# Mutational analysis of a minibinder against a HIRAN domain-containing protein

The target is a HIRAN domain-containing protein from Gammaproteobacteria.

Target sequence: MEYSVIVAGTGFEGRQGRIRLAVKEGMEVKLVPEPNNPHDENAIAVYVTVRRWFTLFLTTDVHIGYIKKERAKFFTKKLREGGKILGAYVKSMYLELDHPRVSLIVETDW

Starting binder sequence: SRSERIVRILNRPIDRLLEARERTLGRMRRRGASPRAIRTADAIFVILLHILMRAENANRARIRAQ

Predicted complex (target, then binder):
Amino acid sequence: MEYSVIVAGTGFEGRQGRIRLAVKEGMEVKLVPEPNNPHDENAIAVYVTVRRWFTLFLTTDVHIGYIKKERAKFFTKKLREGGKILGAYVKSMYLELDHPRVSLIVETDW
Amino acid sequence: SRSERIVRILNRPIDRLLEARERTLGRMRRRGASPRAIRTADAIFVILLHILMRAENANRARIRAQ
């Protein structure tokens, strides 16, 4: 099934710069649960993989935020029940705002 | 935990480094610096950013493993 989700925390603590540097529409993202997160046991971190930092052959996973809390709780429940996230990618971006908006498409086996 | 503290502490240096990169490269372009000089400066910033982001990622991985 496909879900449209919003990345939270994109403007927090200056993440705007890393998002502008690394994130492009259509890029593949990694979703990584953080069950030991002291602020939210359902937290799911969002990373983009940057493979070539200009003139260097470096691969860096860049943390850009978290799946929005309500959707993260739902996904965490499904993952605990044995579900799998099949893939995720950047759907759209609006970087010209004070708070960058990044939305994803997440594909699941449930 | 120590790993959670490290993750929080790294946000500010990473942000400052990204800002410094933008300002430095912008100034170099306005001053007519050569493309090679700009690429060299940018490579230094990218290496430093890579090091800091690797440290953040390693500590996030430790949090996941607890």
């Amino acid at each position: 099934m496909e879900y449209s989700v919003i990345v939270a925390g994109t403007g927090f603590e200056g993440r705007q710069g890393r998002i502008r540097l690394a994130v492009k529409e259509g890029m593949e993202v990694k979703l990584v649960p953080e069950p030991n997160n002291p602020h939210d046991e359902n937290a799911i971190a969002v990373y983009v993989t940057v493979r070539r930092w200009f003139t260097l052959f470096l691969t860096t996973d860049v943390h850009i935020g978290y799946i929005k809390k309500e959707r993260a709780k739902f996904f965490t429940k499904k993952l605990r029940e044995g579900g799998k996230i099949l893939g995720a990618y950047v759907k759209s971006m609006y970087l010209e705002l004070d708070h960058p908006r990044v939305s994803l498409i997440v594909e699941t086996d449930w | 935990s120590r790993s959670e503290r490290i993750v929080r502490i790294l946000n500010r240096p990473i942000d400052r480094l990204l800002e410094a990169r933008e300002r430095t490269l912008g100034r170099m372009r306005r001053r007519g610096a050569s493309p090679r000089a700009i690429r060299t400066a940018d490579a230094i910033f990218v290496i430093l950013l890579h090091i800091l982001m690797r440290a953040e990622n390693a500590n996030r991985a430790r949090i996941r493993a607890q």

All structures are computed, and every effect comes from comparing predicted interfaces rather than from measurement.

## 1. R21->F and V46->R

With R21->F in its first helix and V46->R in its second, the binder is predicted to bind about as well as the starting design. Neither sequence can be placed reliably on the target, so there are no contacts to interpret. The starting design remains the reference, the best design so far and the basis of the next mutant.

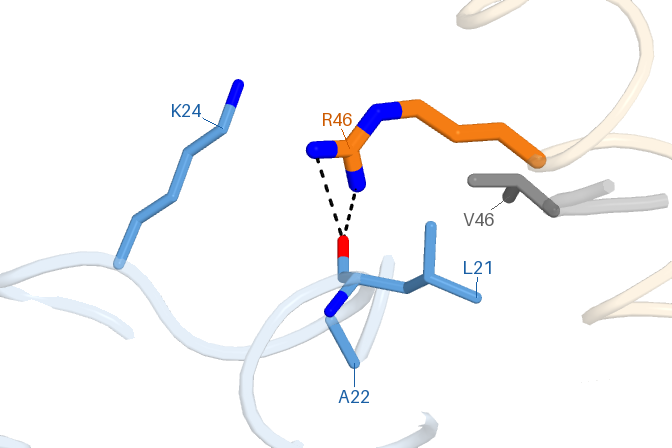
V46->R near target L21, A22 and K24, with the old binder superimposed on the new pose (old side chain gray, new one orange, target residues blue). Here and below, any dashes link polar atoms that lie close in one sampled model; the text follows the consensus of the predictions, so the two can differ.

## 2. R8->E

The charge reversal R8->E, early in helix 1, is predicted to be damaging. The binding mode is uncertain both before and after, which leaves the loss without a structural explanation. The mutation is dropped.

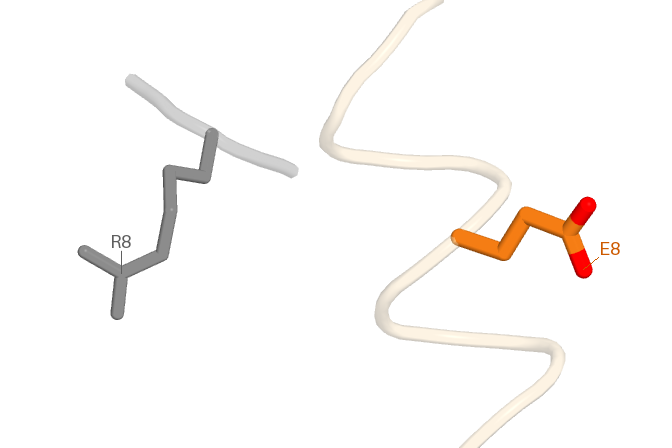
R8->E with the old binder superimposed on the new pose and no target residue near enough to show.

## 3. R39->E and N59->Q

The helix 2 double mutant R39->E, N59->Q is predicted to bind more tightly. A defined binding mode emerges, in which binder E39 forms a hydrogen bond with W53 in a target loop, while Q59 has no consistent partner. A carboxylate is a good acceptor for the indole NH of tryptophan, although neither mutation is tested alone and the gain belongs to the pair. Both enter the reference.

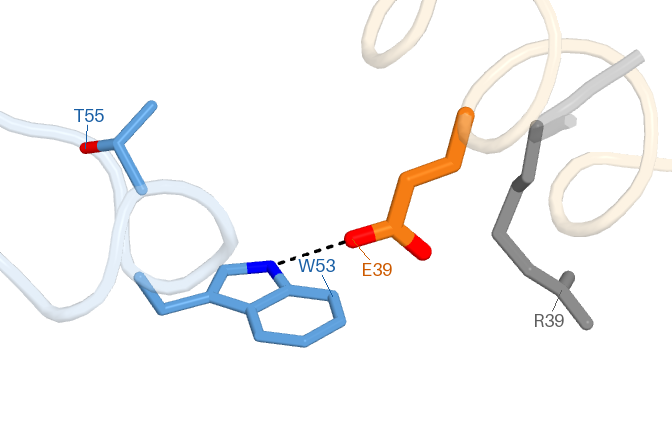
R39->E beside target W53 and T55.

## 4. D15->Q and E22->M

Combining D15->Q and E22->M in helix 1 is predicted to be severely damaging. In the reference, D15 only grazes target G14, and E22 lies at the edge of contact with target R20, yet the mutant has no dependable placement at all. Removing two acids from an arginine-rich binder may make it less suited to an arginine-bearing site, but the two effects cannot be separated. Neither mutation is kept.

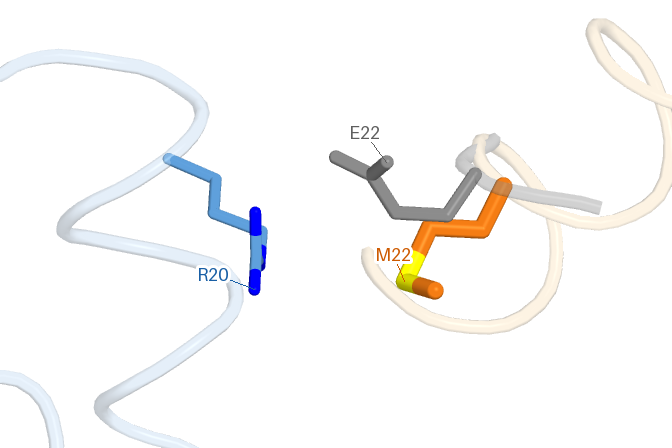
E22->M and target R20, with the mutant superimposed on the earlier design's pose.

## 5. M53->F

M53->F, in helix 2, is predicted to be advantageous. The methionine rests against target strand residues T60 and V62; phenylalanine keeps both and also reaches R18 and L21 on a target helix. Binder H50 additionally settles against target T60. The broad, rigid ring probably fills the space between strand and helix better than a flexible methionine does. This mutant becomes the reference.

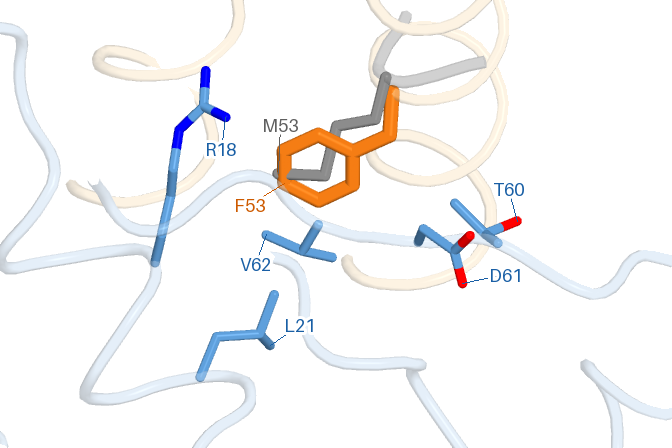
M53->F among target R18, L21, T60, D61 and V62.

## 6. D15->A

With D15->A in helix 1, the binder is predicted to bind far more weakly. The aspartate lies against target loop residue G14, and truncating it leaves the complex without a reliable arrangement. This echoes mutant 4 and suggests that, in this background, the charge or reach of D15 helps to position the helix. The reference is unchanged.

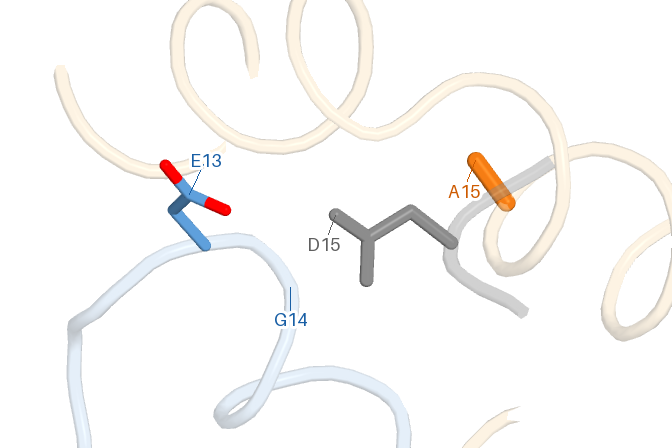
D15->A opposite target E13 and G14.

## 7. I47->P

Introducing I47->P in the middle of helix 2 is predicted to be damaging, and it is not retained. Isoleucine contacts target F54, whereas proline meets target R52, and neighbouring binder V46 also leaves F54. New hydrogen bonds join binder N11 to target E13 and binder R54 to the backbone of target T59, and binder R21 moves away from the like charge of target R52. These gains apparently fail to offset the lost hydrophobic packing and any helix distortion from proline.

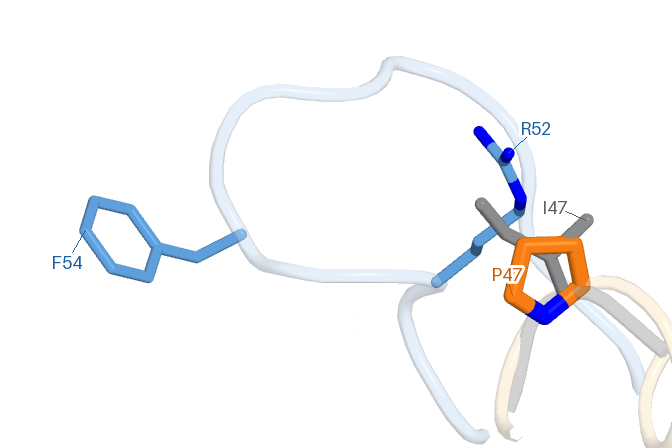
I47->P with target R52 and F54.

## 8. R21->N

The helix 1 mutant R21->N is predicted to bind much more weakly. Arginine lies along target L21, despite the nearby positive charge of target R52; the shorter asparagine merely brushes R52. Binder E22 takes up contact with L21, but binder L18 loses target G17, and binder A43 and V46 both lose target F54. The long side chain therefore seems to support the seating of both helices, outweighing any repulsion. R21 stays.

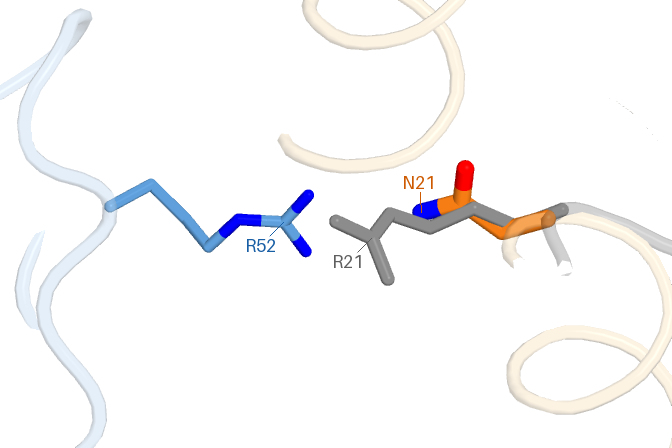
R21->N near target R52, with the old binder superimposed on the new pose.

## 9. T40->I

T40->I in helix 2 yields a binder predicted to bind more tightly. Threonine has no persistent contact, and isoleucine only just reaches target F54, so the benefit may lie in adjustments nearby. Binder D42 gains contact with target R52, V46 shifts from target F54 to R52, and I47 meets target T55. Further along, binder H50 releases target T60, and binder R60 no longer sits by the similarly charged target R15. The mutation is carried forward.

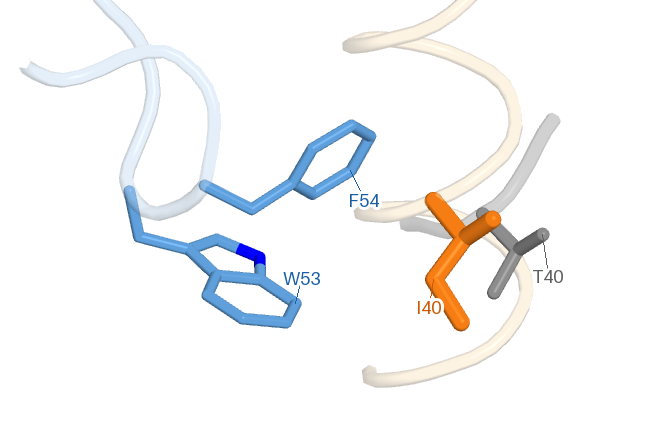
T40->I next to target W53 and F54.

## 10. D15->A and I44->P

Together, D15->A in helix 1 and I44->P in helix 2 are predicted to be advantageous, and both join the reference. D15 hydrogen-bonds to the backbone of target G14 but also presses against the negatively charged target E13. Alanine gives up the bond and the repulsion while keeping the E13 contact. Position 44 makes no lasting contact in either form.

Elsewhere, binder N11 bonds to the backbone of target E13, V46 returns to target F54, and H50 meets target T59. Binder L18 loses target L21, and D42 loses its packing and salt bridge with target R52. Since D15->A alone is predicted to be severely damaging in mutant 6, charge relief is an insufficient explanation. Its effect probably depends on P44, the previously acquired I40, or both.

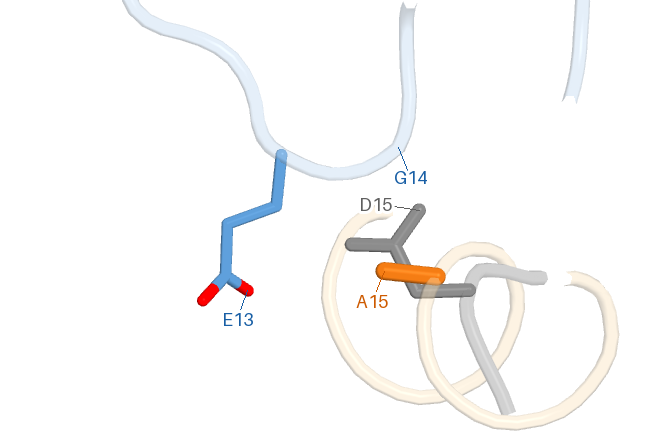
D15->A in the double mutant, facing target E13 and G14.

## 11. R31->E

R31->E, near the end of helix 1, is predicted to be tolerated, with no appreciable gain. Neither side chain engages the target consistently, which plausibly explains the indifference to charge here. The reference keeps R31.

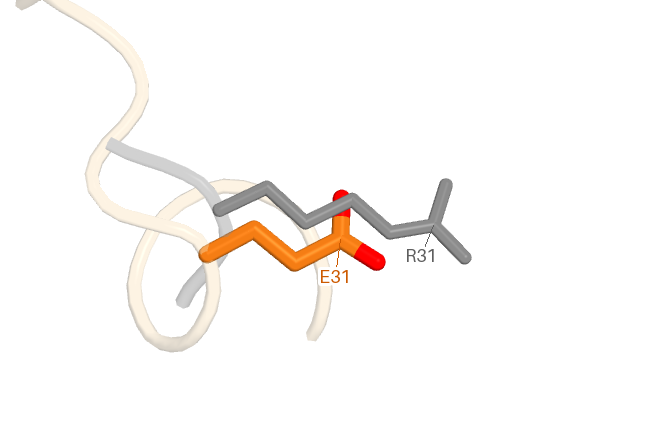
R31->E, with no target residue close enough to appear.

## 12. R12->K

The conservative helix 1 mutation R12->K leaves predicted binding essentially unchanged. Lysine forms a salt bridge with target E13, which arginine only skims. Exposed ion pairs often contribute little because water competes for both charges, and that may apply here. The mutation is not adopted.

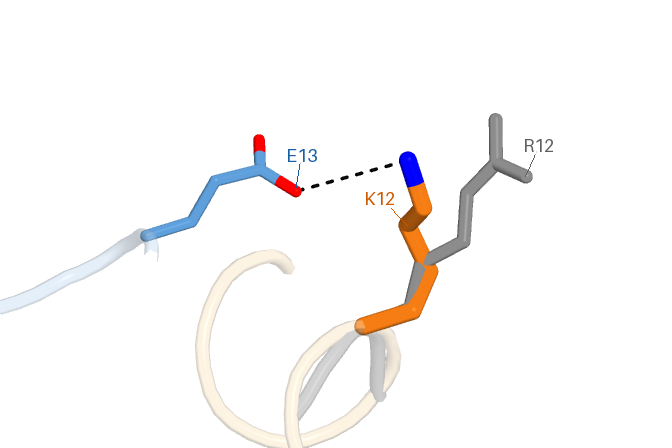
R12->K alongside target E13.

## 13. I14->E and R60->L

A mutant carrying I14->E in helix 1 and R60->L in helix 2 is predicted to bind more weakly. E14 turns a marginal contact with target R18 into a salt bridge. However, R60 hydrogen-bonds to target H63 and Y66 and rests against H63, whereas leucine only grazes target Y47. Binder N11 also loses its bond to the backbone of target E13.

Binder R54 gains packing with target T60, and R64 gains a salt bridge with target E34 and packing with Y47. The lost hydrogen bonds may outweigh these additions, though either mutation could be responsible. Both are discarded.

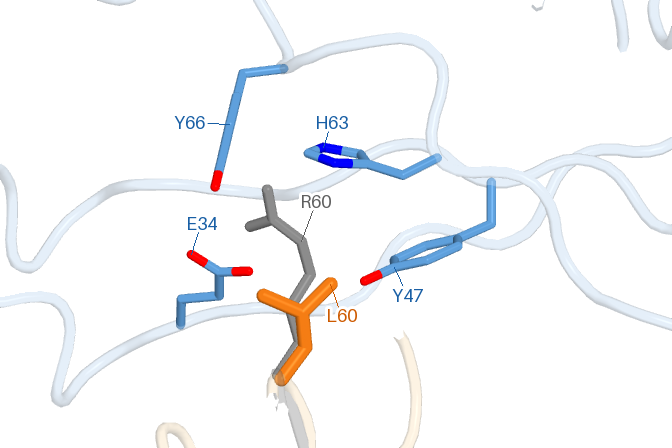
R60->L with target E34, Y47, H63 and Y66.

## 14. A15->T

A15->T in helix 1 is predicted to be neutral. Threonine preserves alanine's contact with target E13, bonds to its backbone and also touches target G14. The richer contacts bring no clear benefit, perhaps because threonine is less suited to a helix. Alanine remains in the reference.

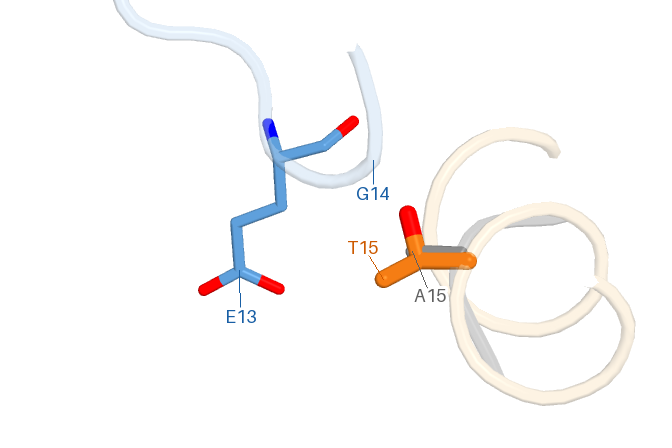
A15->T against target E13 and G14.

## 15. L18->R

L18->R in helix 1 is predicted to be highly damaging. Leucine nestles against target G14, G17 and R18, and with arginine the binder can no longer be positioned with confidence. The glycines probably allow a close approach that suits leucine, whereas arginine would bring extra length and a positive charge next to target R18. The reference retains leucine.

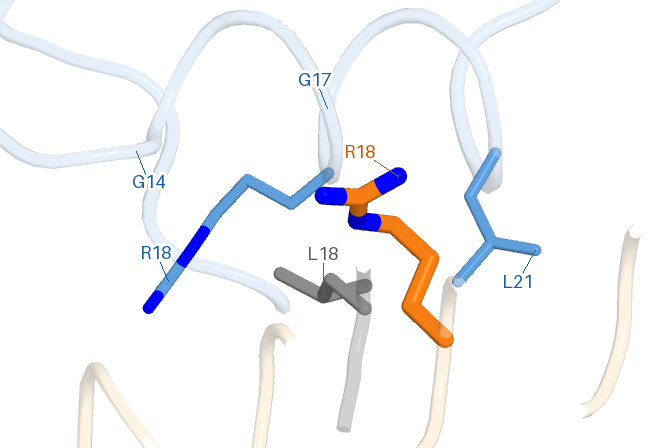
L18->R amid target G14, G17, R18 and L21.

## 16. A65->Q

With A65->Q at the end of helix 2, the binder is predicted to bind about as tightly as the reference. Both residues make only glancing contact with target N36, consistent with a peripheral position. Binder R64 loses its hydrogen bond to target Y47 without evident cost. The mutation is not kept.

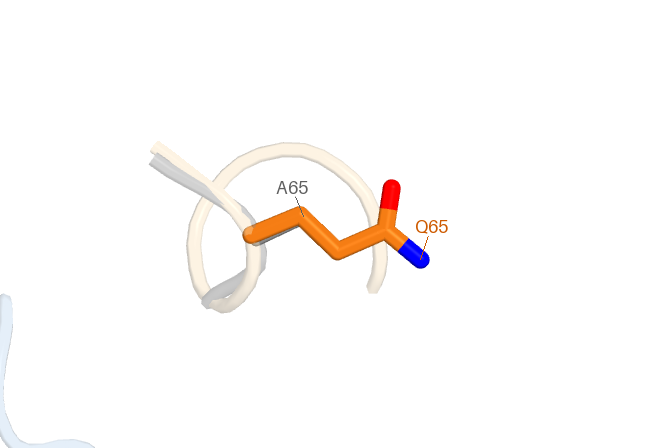
A65->Q, with no target residue within drawing distance.

## 17. P13->I and A20->S

The helix 1 pair P13->I and A20->S is predicted to be tolerated but brings no improvement. Neither position has a regular target partner before or after. Binder D42 and R60 gain salt bridges to target R52 and E34, respectively, and V46 meets R52, while binder L18 loses target G14. These indirect shifts appear to have little net effect, and the reference stands.

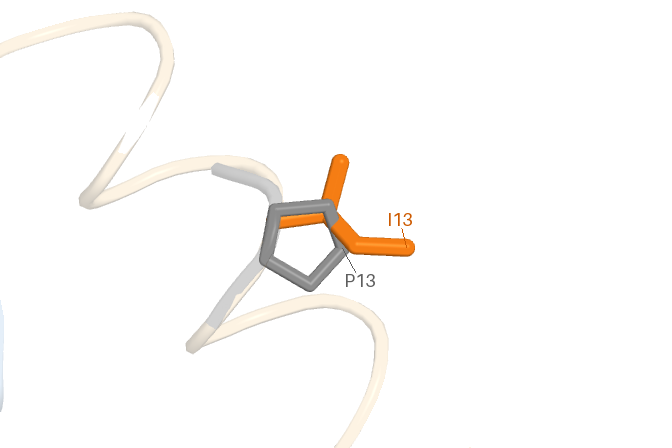
P13->I, with no target residue near enough to include.

## The final design and the target's preferences

The best design is mutant 10, which carries D15->A, R39->E, T40->I, I44->P, M53->F and N59->Q. It has a confidently modelled interface and is predicted to bind far more tightly than the starting design.

Final binder sequence: SRSERIVRILNRPIARLLEARERTLGRMRRRGASPRAIEIADAPFVILLHILFRAENAQRARIRAQ

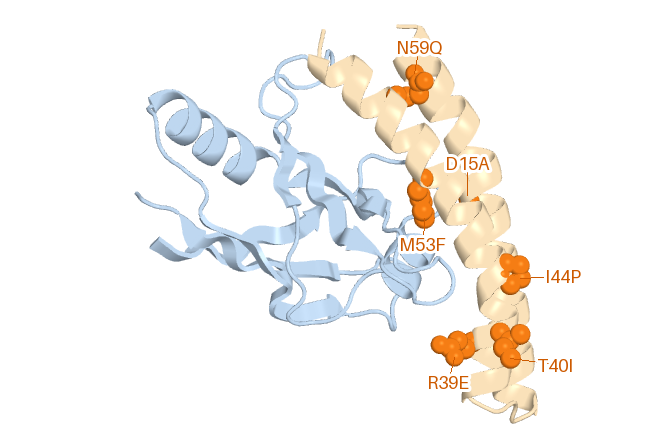
The final complex, with the target pale blue, the binder pale orange and side chains that differ from the start as orange spheres.

On helix 1, the predictions favor leucine at position 18, against target G14, G17 and R18, and a long side chain such as arginine at 21, over target L21. Binder N11 and E22 flank these, contacting target E13 and R20. Position 15 accepts alanine or threonine in the final background, although earlier backgrounds favor aspartate.

On helix 2, they favor an aromatic ring at 53, spanning target R18, T60 and V62, and nonpolar residues at 40, 43, 46 and 47 around target F54, with binder H50 covering target L58 to T60. Polar groups complete the modelled interface: E39 bonds to target W53, E56 pairs with target R18, N57 bonds to the backbone of target D61, and R60 to target H63 and Y66. Binder R64 and Q66 reach target N36.

The predictions argue against arginine at 18, a short polar residue at 21, proline at 47 and the combination of I14->E with R60->L. An added salt bridge or hydrogen bond does not by itself improve predicted binding, so preserving the packing of both helices appears to be the first priority.